# Mutating a minibinder against a putative zinc ribbon protein

The target is a putative zinc ribbon domain-containing protein from Bacteroidota.

Target sequence: MENKIICQSCGMPLDTEAVKGTEKNGLKSNEYCKYCYEDGTFKNPKMNLEDMENNVKNQMKKLELHEYAIQKAVNILPALKRWKSN

Starting minibinder: NEEESIEGLSEIEKEIYKAIDKLVEMNVSSIYKYIVLSKLKSEEDKKEFLKILRKAIATLKDEDDLAEFYEKLEKLAPKAKKKLEIFMKGLQ

Folding the sequences together gives this model.
């Protein structure tokens, strides 16, 4: 199967055109969602990996999701393109 | 994992988490599925969710399969997609 698209910043599924972000030329991004990326730039360009990890953790805690789910969601973030350092 | 972080989960929930882990290995997002699980109140609905996840693991090959999979999740937990949107907005 072809790689199924997940946002390379936050892990959101990119399953519809409506959730995709936009490149500078207006075309839909196949790598980033609209909540992270618009007009060729990240909405929060100063955010680092630790910031995103904490934000994911905090939002999942607000939803009262189990600690296992929180750890799994946080653990995938370092492998995403935005955060991968080599 | 280094620790047993699955304490307090029912047997059906443990199986659901194992299935989600497998889908992550296939590059399928995990967060939406955790939100779907949080909306399921009955053991019966959780068993249906596990069935849907296992079918996806076994048969998912193309975009039509993925679309069908997400359509089934939306029917199972209609409010989960809205919760995902709120979640994503809160990450910024």
């Amino acid at each position: 199967m072809e790689n199924k698209i997940i946002c390379q910043s936050c892990g959101m599924p990119l399953d519809t055109e409506a959730v995709k972000g936009t490149e500078k030329n207006g075309l839909k991004s196949n790598e980033y969602c609209k909540y992270c990326y618009e007009d060729g730039t990240f909405k929060n360009p100063k955010m680092n990996l630790e910031d995103m990890e904490n934000n994911v953790k905090n939002q999942m805690k607000k939803l009262e999701l189990h600690e296992y789910a929180i750890q799994k969601a946080v653990n995938i973030l370092p492998a995403l393109k935005r955060w991968k350092s080599n | 994992n280094e620790e047993e972080s699955i304490e307090g989960l029912s047997e059906i929930e443990k199986e659901i988490y194992k299935a989600i882990d497998k889908l992550v290995e296939m590059n399928v997002s995990s967060i939406y599925k955790y939100i779907v699980l949080s909306k399921l109140k009955s053991e019966e609905d959780k068993k249906e969710f596990l069935k849907i996840l296992r079918k996806a693991i076994a048969t998912l090959k193309d975009e039509d399969d993925l679309a069908e999979f997400y359509e089934k999740l939306e029917k199972l937990a209609p409010k989960a997609k809205k919760k995902l949107e709120i979640f994503m907005k809160g990450l910024q």

All structures and binding outcomes here are computed predictions, not measurements.

## Step 1: L66->K/L91->E

With L66->K/L91->E, predicted affinity is far lower than for the starting design, which remains the reference (the best design so far). Binder L91, in helix 6, normally rests against target C10, M52, N55, V56 and Q59, while binder L66, in helix 5, has no consistent contact. Putting a charge into the largely nonpolar site around L91 is a plausible cause. However, the variant cannot be placed reliably on the target, and the two mutations cannot be judged separately.

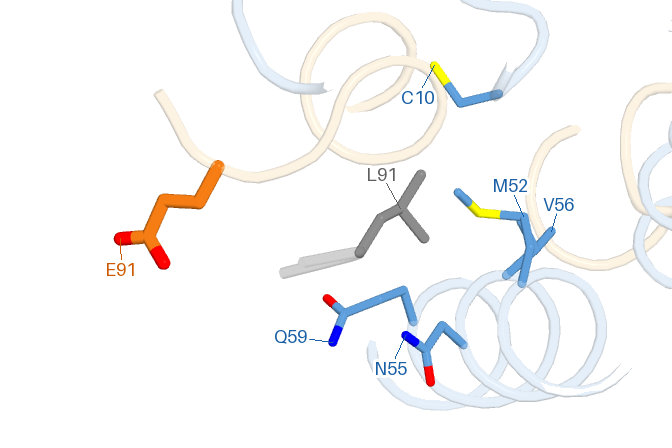
L91->E is overlaid on the earlier design's pose beside target C10, M52, N55, V56 and Q59, with the old side chain gray, the new one orange and target residues blue. Each close-up shows one of several predicted models, with close polar atoms joined by dashes; the text follows the consensus of the predictions, so the two can differ.

## Step 2: L9->M/Y17->R

L9->M/Y17->R comes out behind in the prediction and is dropped. Binder L9, in a loop, touches target H66, but methionine does not hold that contact. In helix 2, arginine keeps the tyrosine's contacts with target H66 and Y68 but loses A69. The binder also shifts, giving up its I6 contact with target Y68 and its E7 backbone hydrogen bond to target H66. Together these changes suggest a looser fit around H66 and Y68.

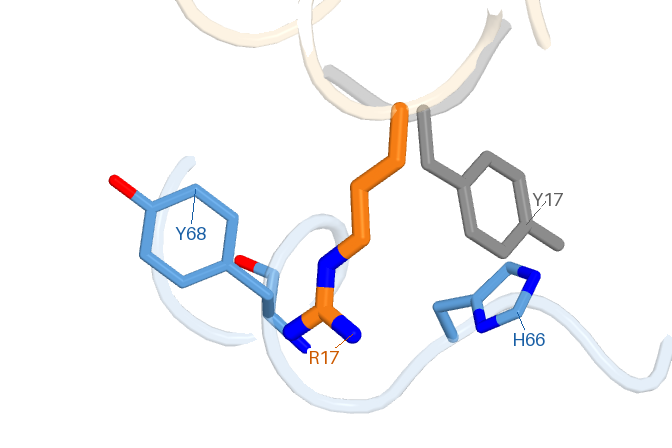
Y17->R is shown near target H66 and Y68, with the old binder overlaid on the new pose.

## Step 3: S38->H

S38->H leaves predicted affinity about the same, so the reference stands. The serine, in binder helix 3, only grazes target L65. Histidine reaches farther, lying against target E64 and L65 and hydrogen bonding to the backbone of target L63. New contacts need not bring a net gain, perhaps because polar groups must shed water to make them.

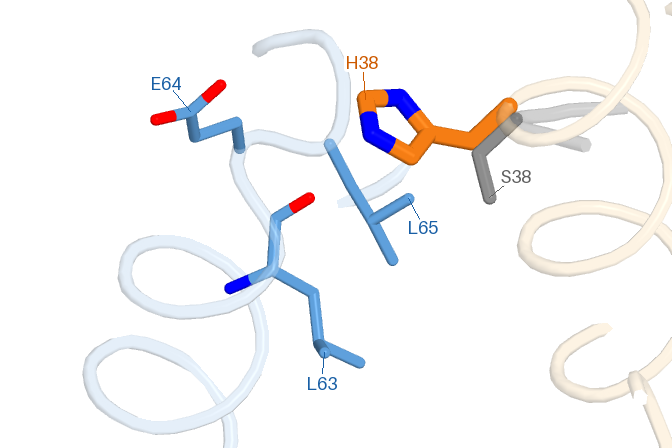
S38->H is shown with target L63, E64 and L65.

## Step 4: L9->W/L91->V

The pair L9->W/L91->V is predicted to be harmless, but offers no gain and is not kept. Tryptophan hydrogen bonds to target H66 and extends to Y68. Valine loses target C10 but retains the leucine's other partners and its backbone hydrogen bond to N55. Elsewhere, binder I31 meets target A73, and the binder E7 hydrogen bond disappears. Position 91 seems to tolerate a smaller nonpolar residue, although the tryptophan could be masking a cost.

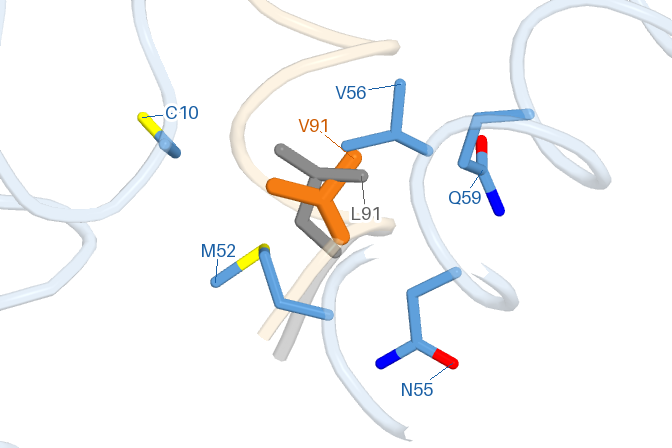
L91->V is shown with target C10, M52, N55, V56 and Q59.

## Step 5: S5->L/A58->E

S5->L/A58->E ranks higher and becomes the reference. In binder helix 1, serine touches only target Y68, whereas leucine covers E67 as well. Binder E2 now also lies against Y68 and forms a salt bridge with target K72, though the binder E7 hydrogen bond is lost. Position 58, in helix 4, has no lasting contact before or after. More nonpolar surface against the tyrosine ring is a reasonable explanation, but the leucine is not tested alone.

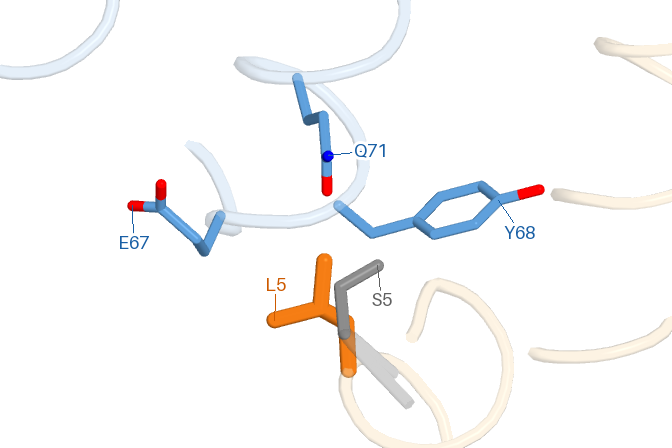
S5->L is shown with target E67, Y68 and Q71.

## Step 6: E2->Y/N27->R

E2->Y/N27->R ranks level with the reference and is set aside. The tyrosine gives up the salt bridge to target K72, still lies against Y68 and K72, and adds Q71 and a hydrogen bond to N75. In a binder loop, N27 only brushes the target's N-terminal stretch, while arginine hydrogen bonds to the backbone of target E2. The added contacts may simply offset the lost charge pair.

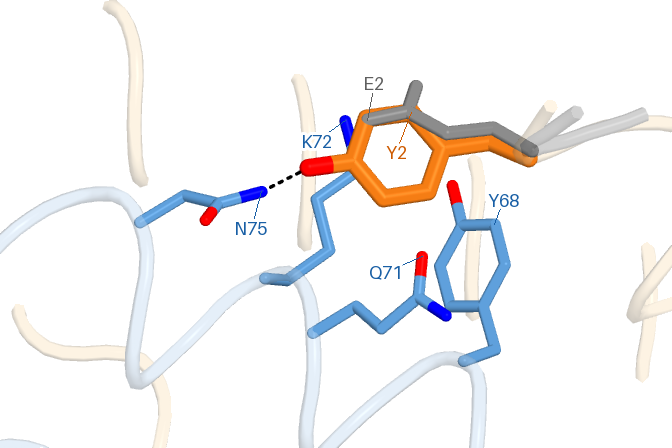
E2->Y is shown with target Y68, Q71, K72 and N75.

## Step 7: K33->M

Predicted affinity is higher with K33->M, which is carried forward. Neither side chain at this helix 3 position makes a sustained contact with the target. Elsewhere, the backbone of binder L5 gains a hydrogen bond to target H66, and binder Q92 settles against target Y35. No direct contact explains the gain, so the methionine may act through the binder's own packing or charge.

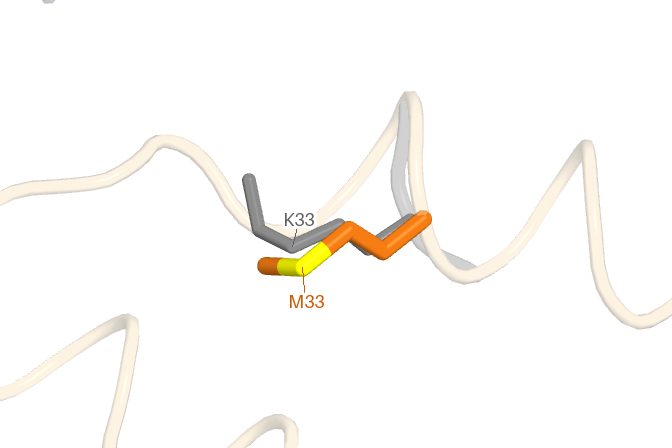
K33->M is shown with no target residue near enough to draw.

## Step 8: I31->W/Y34->I

I31->W/Y34->I is predicted to be harmful and is discarded. Both positions lie in binder helix 3. In the reference, I31 touches target M12 and M60. Tryptophan keeps M60, spreads over G11, V56 and A73, and hydrogen bonds to the C10 backbone. Position 34 trades target A69 for M60.

Some contacts appear elsewhere, but binder D21 loses its hold on target Y68, and binder L66 leaves target I5. The bulky tryptophan may push the binder out of register, though losing the tyrosine could also matter.

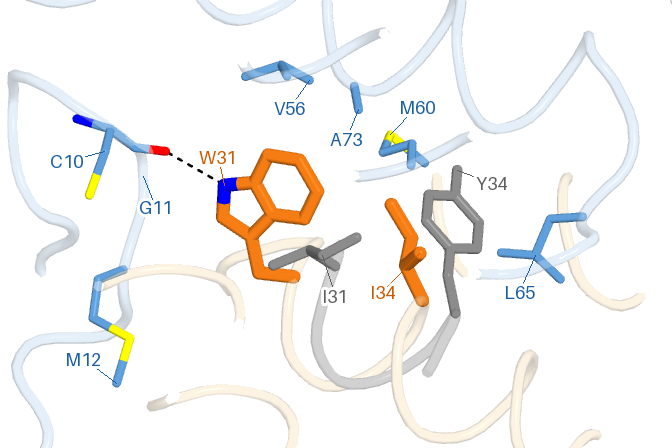
I31->W/Y34->I is shown with target C10, G11, M12, V56, M60, L65 and A73.

## Step 9: N27->G

N27->G makes no appreciable difference to the prediction and is not adopted. The asparagine only skims target N3, I5 and I6, and glycine stays just as lightly in touch with I5 and I6. This loop side chain appears to contribute little.

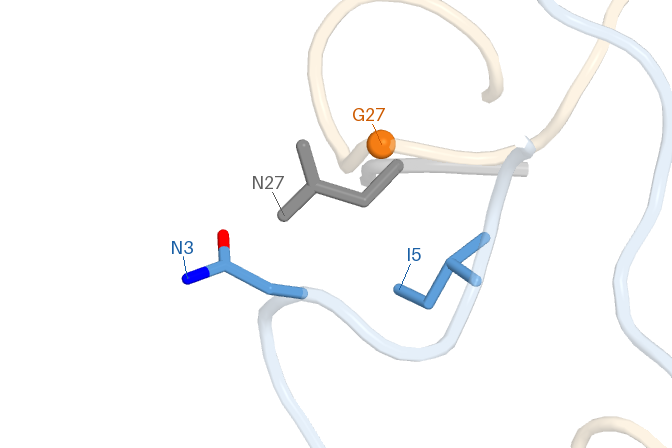
N27->G is shown with target N3 and I5.

## Step 10: I6->M/E63->L

I6->M/E63->L comes out ahead in the prediction, giving a new reference. In binder helix 1, methionine lies against target Y68, as isoleucine did. In helix 5, leucine gives up the glutamate's salt bridge with target K4 and only grazes target M1 and I5. The backbone hydrogen bond from binder L5 also goes. The contacts do not account for this gain, and neither mutation can be credited alone.

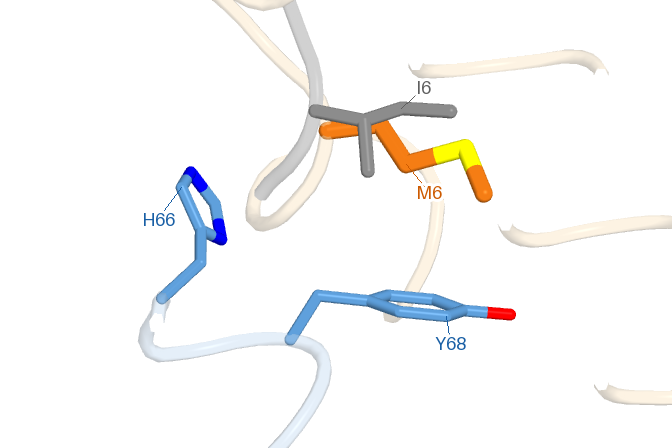
I6->M is shown with target H66 and Y68.

## Step 11: E2->D/L9->Y

Predicted affinity holds steady with E2->D/L9->Y, and the reference is unchanged. Aspartate, though shorter, preserves the contact with target Y68 and the salt bridge to K72. Tyrosine keeps target H66, adds Y68 and hydrogen bonds to its backbone, while binder Y17 gains a hydrogen bond to H66. As in step 4, an aromatic residue at position 9 adds contacts without an evident benefit.

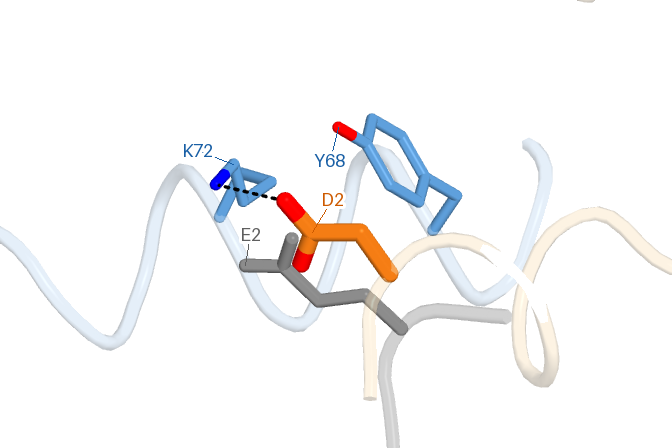
E2->D is shown with target Y68 and K72.

## Step 12: S29->W

S29->W ranks lower and is rejected. This binder loop serine hydrogen bonds to the backbone of target G11 and nestles against M12 and P13. Tryptophan touches all three but loses the hydrogen bond. Binder L66 also parts from target I5, and binder L84 from target P13. Since this is a single mutation, the cost belongs to position 29, where a large ring probably both removes a polar anchor and holds neighbouring surfaces apart.

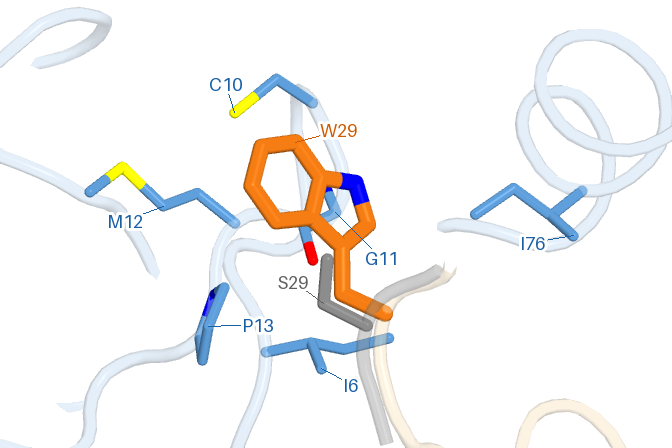
S29->W is shown with target I6, C10, G11, M12, P13 and I76.

## Step 13: E2->F

E2->F is predicted to be neutral and is not retained. Phenylalanine cannot form the salt bridge with target K72, but lies along Y68, Q71 and K72. Binder Y17 picks up target H66, and binder D21 packs against K72. Alongside steps 6 and 11, this suggests that an acid and an aromatic ring serve about equally well here.

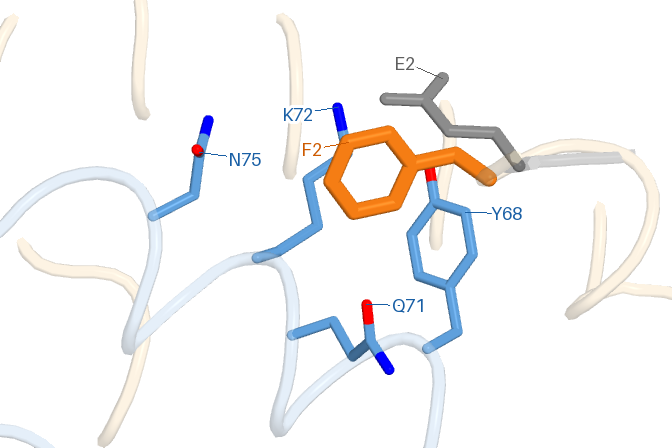
E2->F is shown with target Y68, Q71, K72 and N75.

## Step 14: Y17->R/K89->A

With Y17->R/K89->A, the design falls behind in the prediction, so the reference stays. Arginine keeps the tyrosine's contact with target Y68 and adds H66, and binder E2 gains a hydrogen bond to Y68. In helix 6, alanine still touches target Y35, as lysine did. No lost contact explains the decline. Both variants containing Y17->R rank lower, hinting that a neutral ring suits this spot better than a positive charge, but each carries a second mutation.

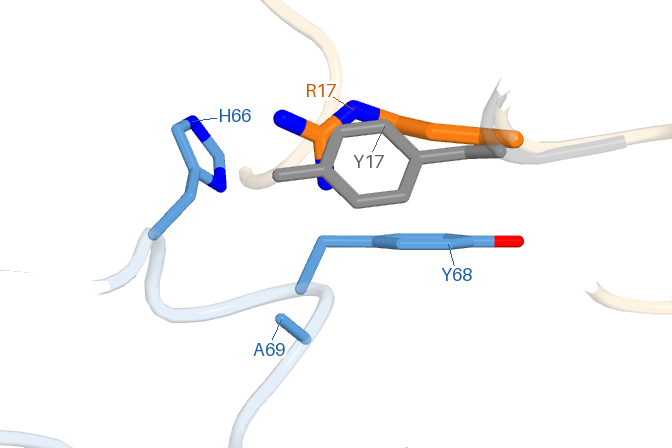
Y17->R is shown with target H66, Y68 and A69.

## Step 15: L63->M/L66->D

Predicted affinity is lower with L63->M/L66->D, and both mutations in binder helix 5 are dropped. Position 63 makes only glancing contacts with either side chain. Binder L66 rests on target I5, whereas aspartate merely brushes target N3 and K4. Binder L60 gains packing and a backbone hydrogen bond with K4, evidently too little to compensate. Losing the nonpolar pairing with I5 is a likely cause, though it is not isolated.

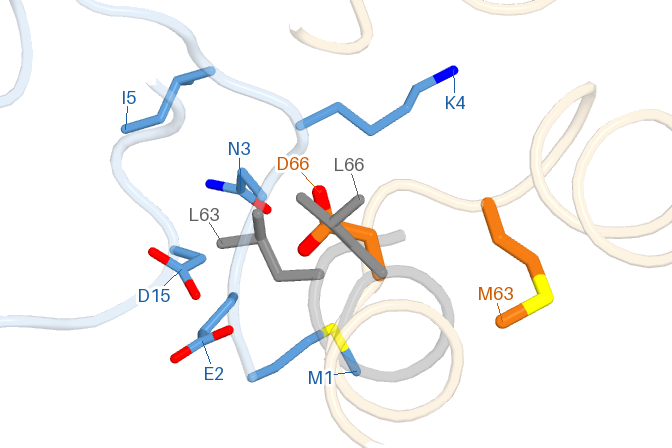
L63->M/L66->D is shown with target M1, E2, N3, K4, I5 and D15.

## Step 16: N27->G

On the current reference, N27->G again ranks about the same and is left out. Here the asparagine does rest against target I5, while glycine makes only faint contact with I5 and I6. Even this closer contact appears dispensable.

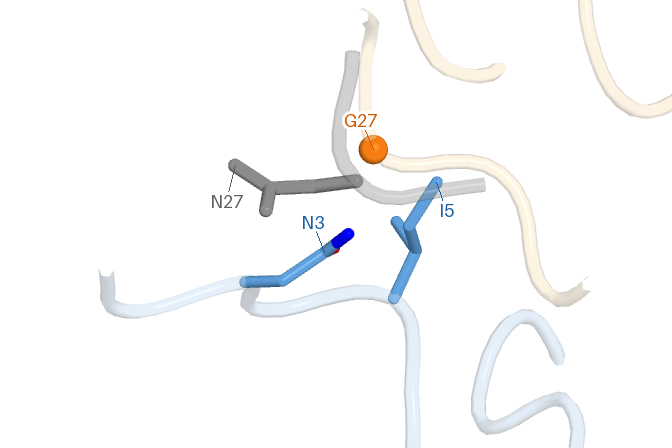
N27->G is shown beside target N3 and I5.

## Step 17: D21->Y/I35->V

The prediction puts D21->Y/I35->V behind the reference, which is retained. Binder D21, in helix 2, packs against and hydrogen bonds to target Y68, and forms a salt bridge with K72. Tyrosine loses these interactions and scarcely reaches K72. In helix 3, valine keeps the isoleucine's contact with target L63. New contacts from binder E2, E7 and Y17 do not make up the difference. The lost polar interactions are the likelier cause, although the smaller valine may contribute.

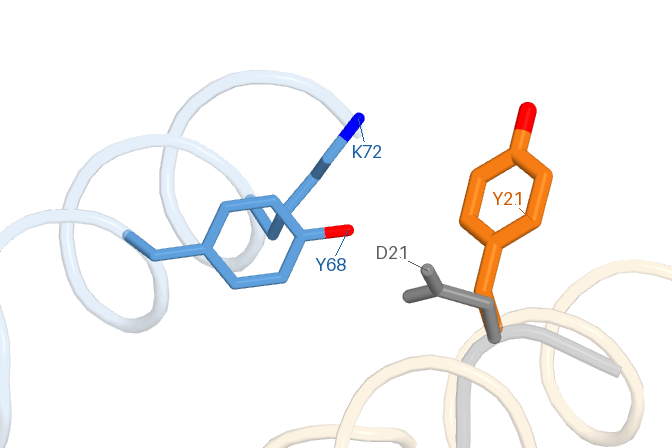
D21->Y is shown with target Y68 and K72.

## Step 18: E85->I

E85->I has essentially no effect on predicted affinity and is passed over. Both side chains at this position in binder helix 6 only skim target Y35. A nonpolar residue presumably gains little where it buries so little of the target.

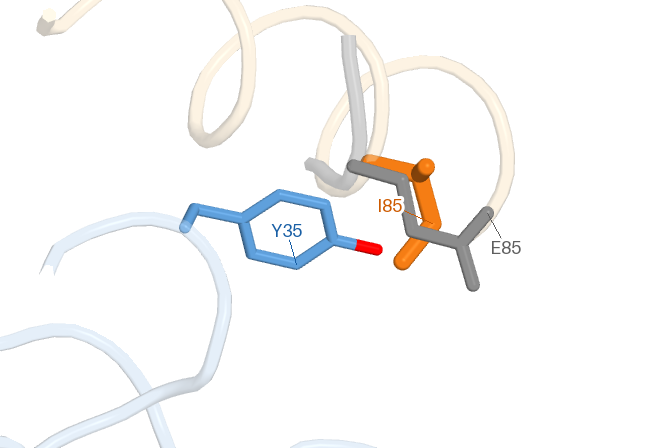
E85->I is shown with target Y35.

## Step 19: I31->V

I31->V is predicted to be helpful and becomes the reference. In the preceding reference, this helix 3 isoleucine only grazes target A73, while valine sits against target M12 and M60. Removing one carbon may let the helix seat more snugly, which fits the lower rank of the tryptophan variant in step 8. Isoleucine reached the same methionines in an earlier reference, however, so the difference is probably one of fine fit.

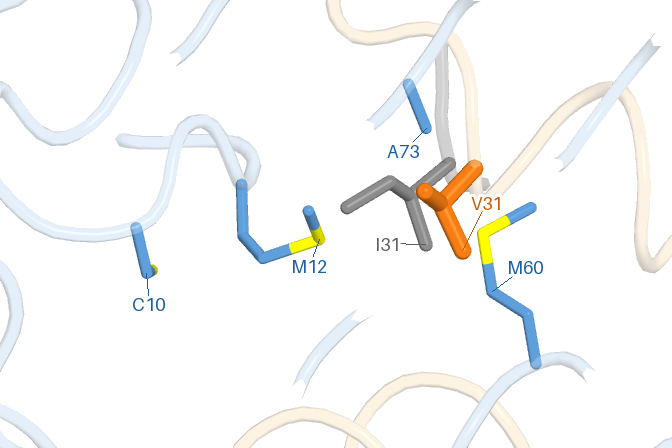
I31->V is shown with target C10, M12, M60 and A73.

## The final design

The best design carries S5->L/I6->M/I31->V/K33->M/A58->E/E63->L. Its predicted affinity is far higher than that of the start, and its interface is modelled with confidence.

Final sequence: NEEELMEGLSEIEKEIYKAIDKLVEMNVSSVYMYIVLSKLKSEEDKKEFLKILRKAIETLKDLDDLAEFYEKLEKLAPKAKKKLEIFMKGLQ

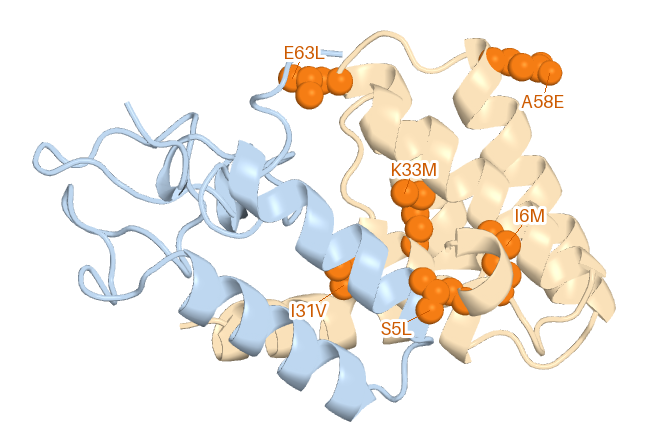
The final complex shows the target in pale blue, the binder in pale orange and the side chains that differ from the start as orange spheres.

## What this target wants

The predictions favor nonpolar side chains of fitting size over the surface around target C10, M12, V56, M60 and L63. Binder V31, I35, F87, M88 and L91 cover this region, although F87 and M88 are never mutated, so their importance is inferred from contacts. Valine is preferred at 31, and leucine or possibly valine suits 91. Beside them, the small, polar S29 bonds to the target G11 backbone, and leucine at binder position 66 covers target I5.

Around target Y68, the favored arrangement is nonpolar residues at binder positions 5 and 6, tyrosine at 17, and aspartate at 21 to engage both Y68 and K72. Position 2 accepts an acid or an aromatic ring. Methionine is favored over lysine at 33 despite making no direct contact, while the changes tried at 27, 38 and 85 offer little.

The predictions argue most clearly against tryptophan at 29. On evidence from paired mutations, they also discourage tryptophan at 31, charges at 66 and 91, arginine at 17 and giving up the acid at 21. Throughout, extra contacts alone are a poor guide to which design ranks higher.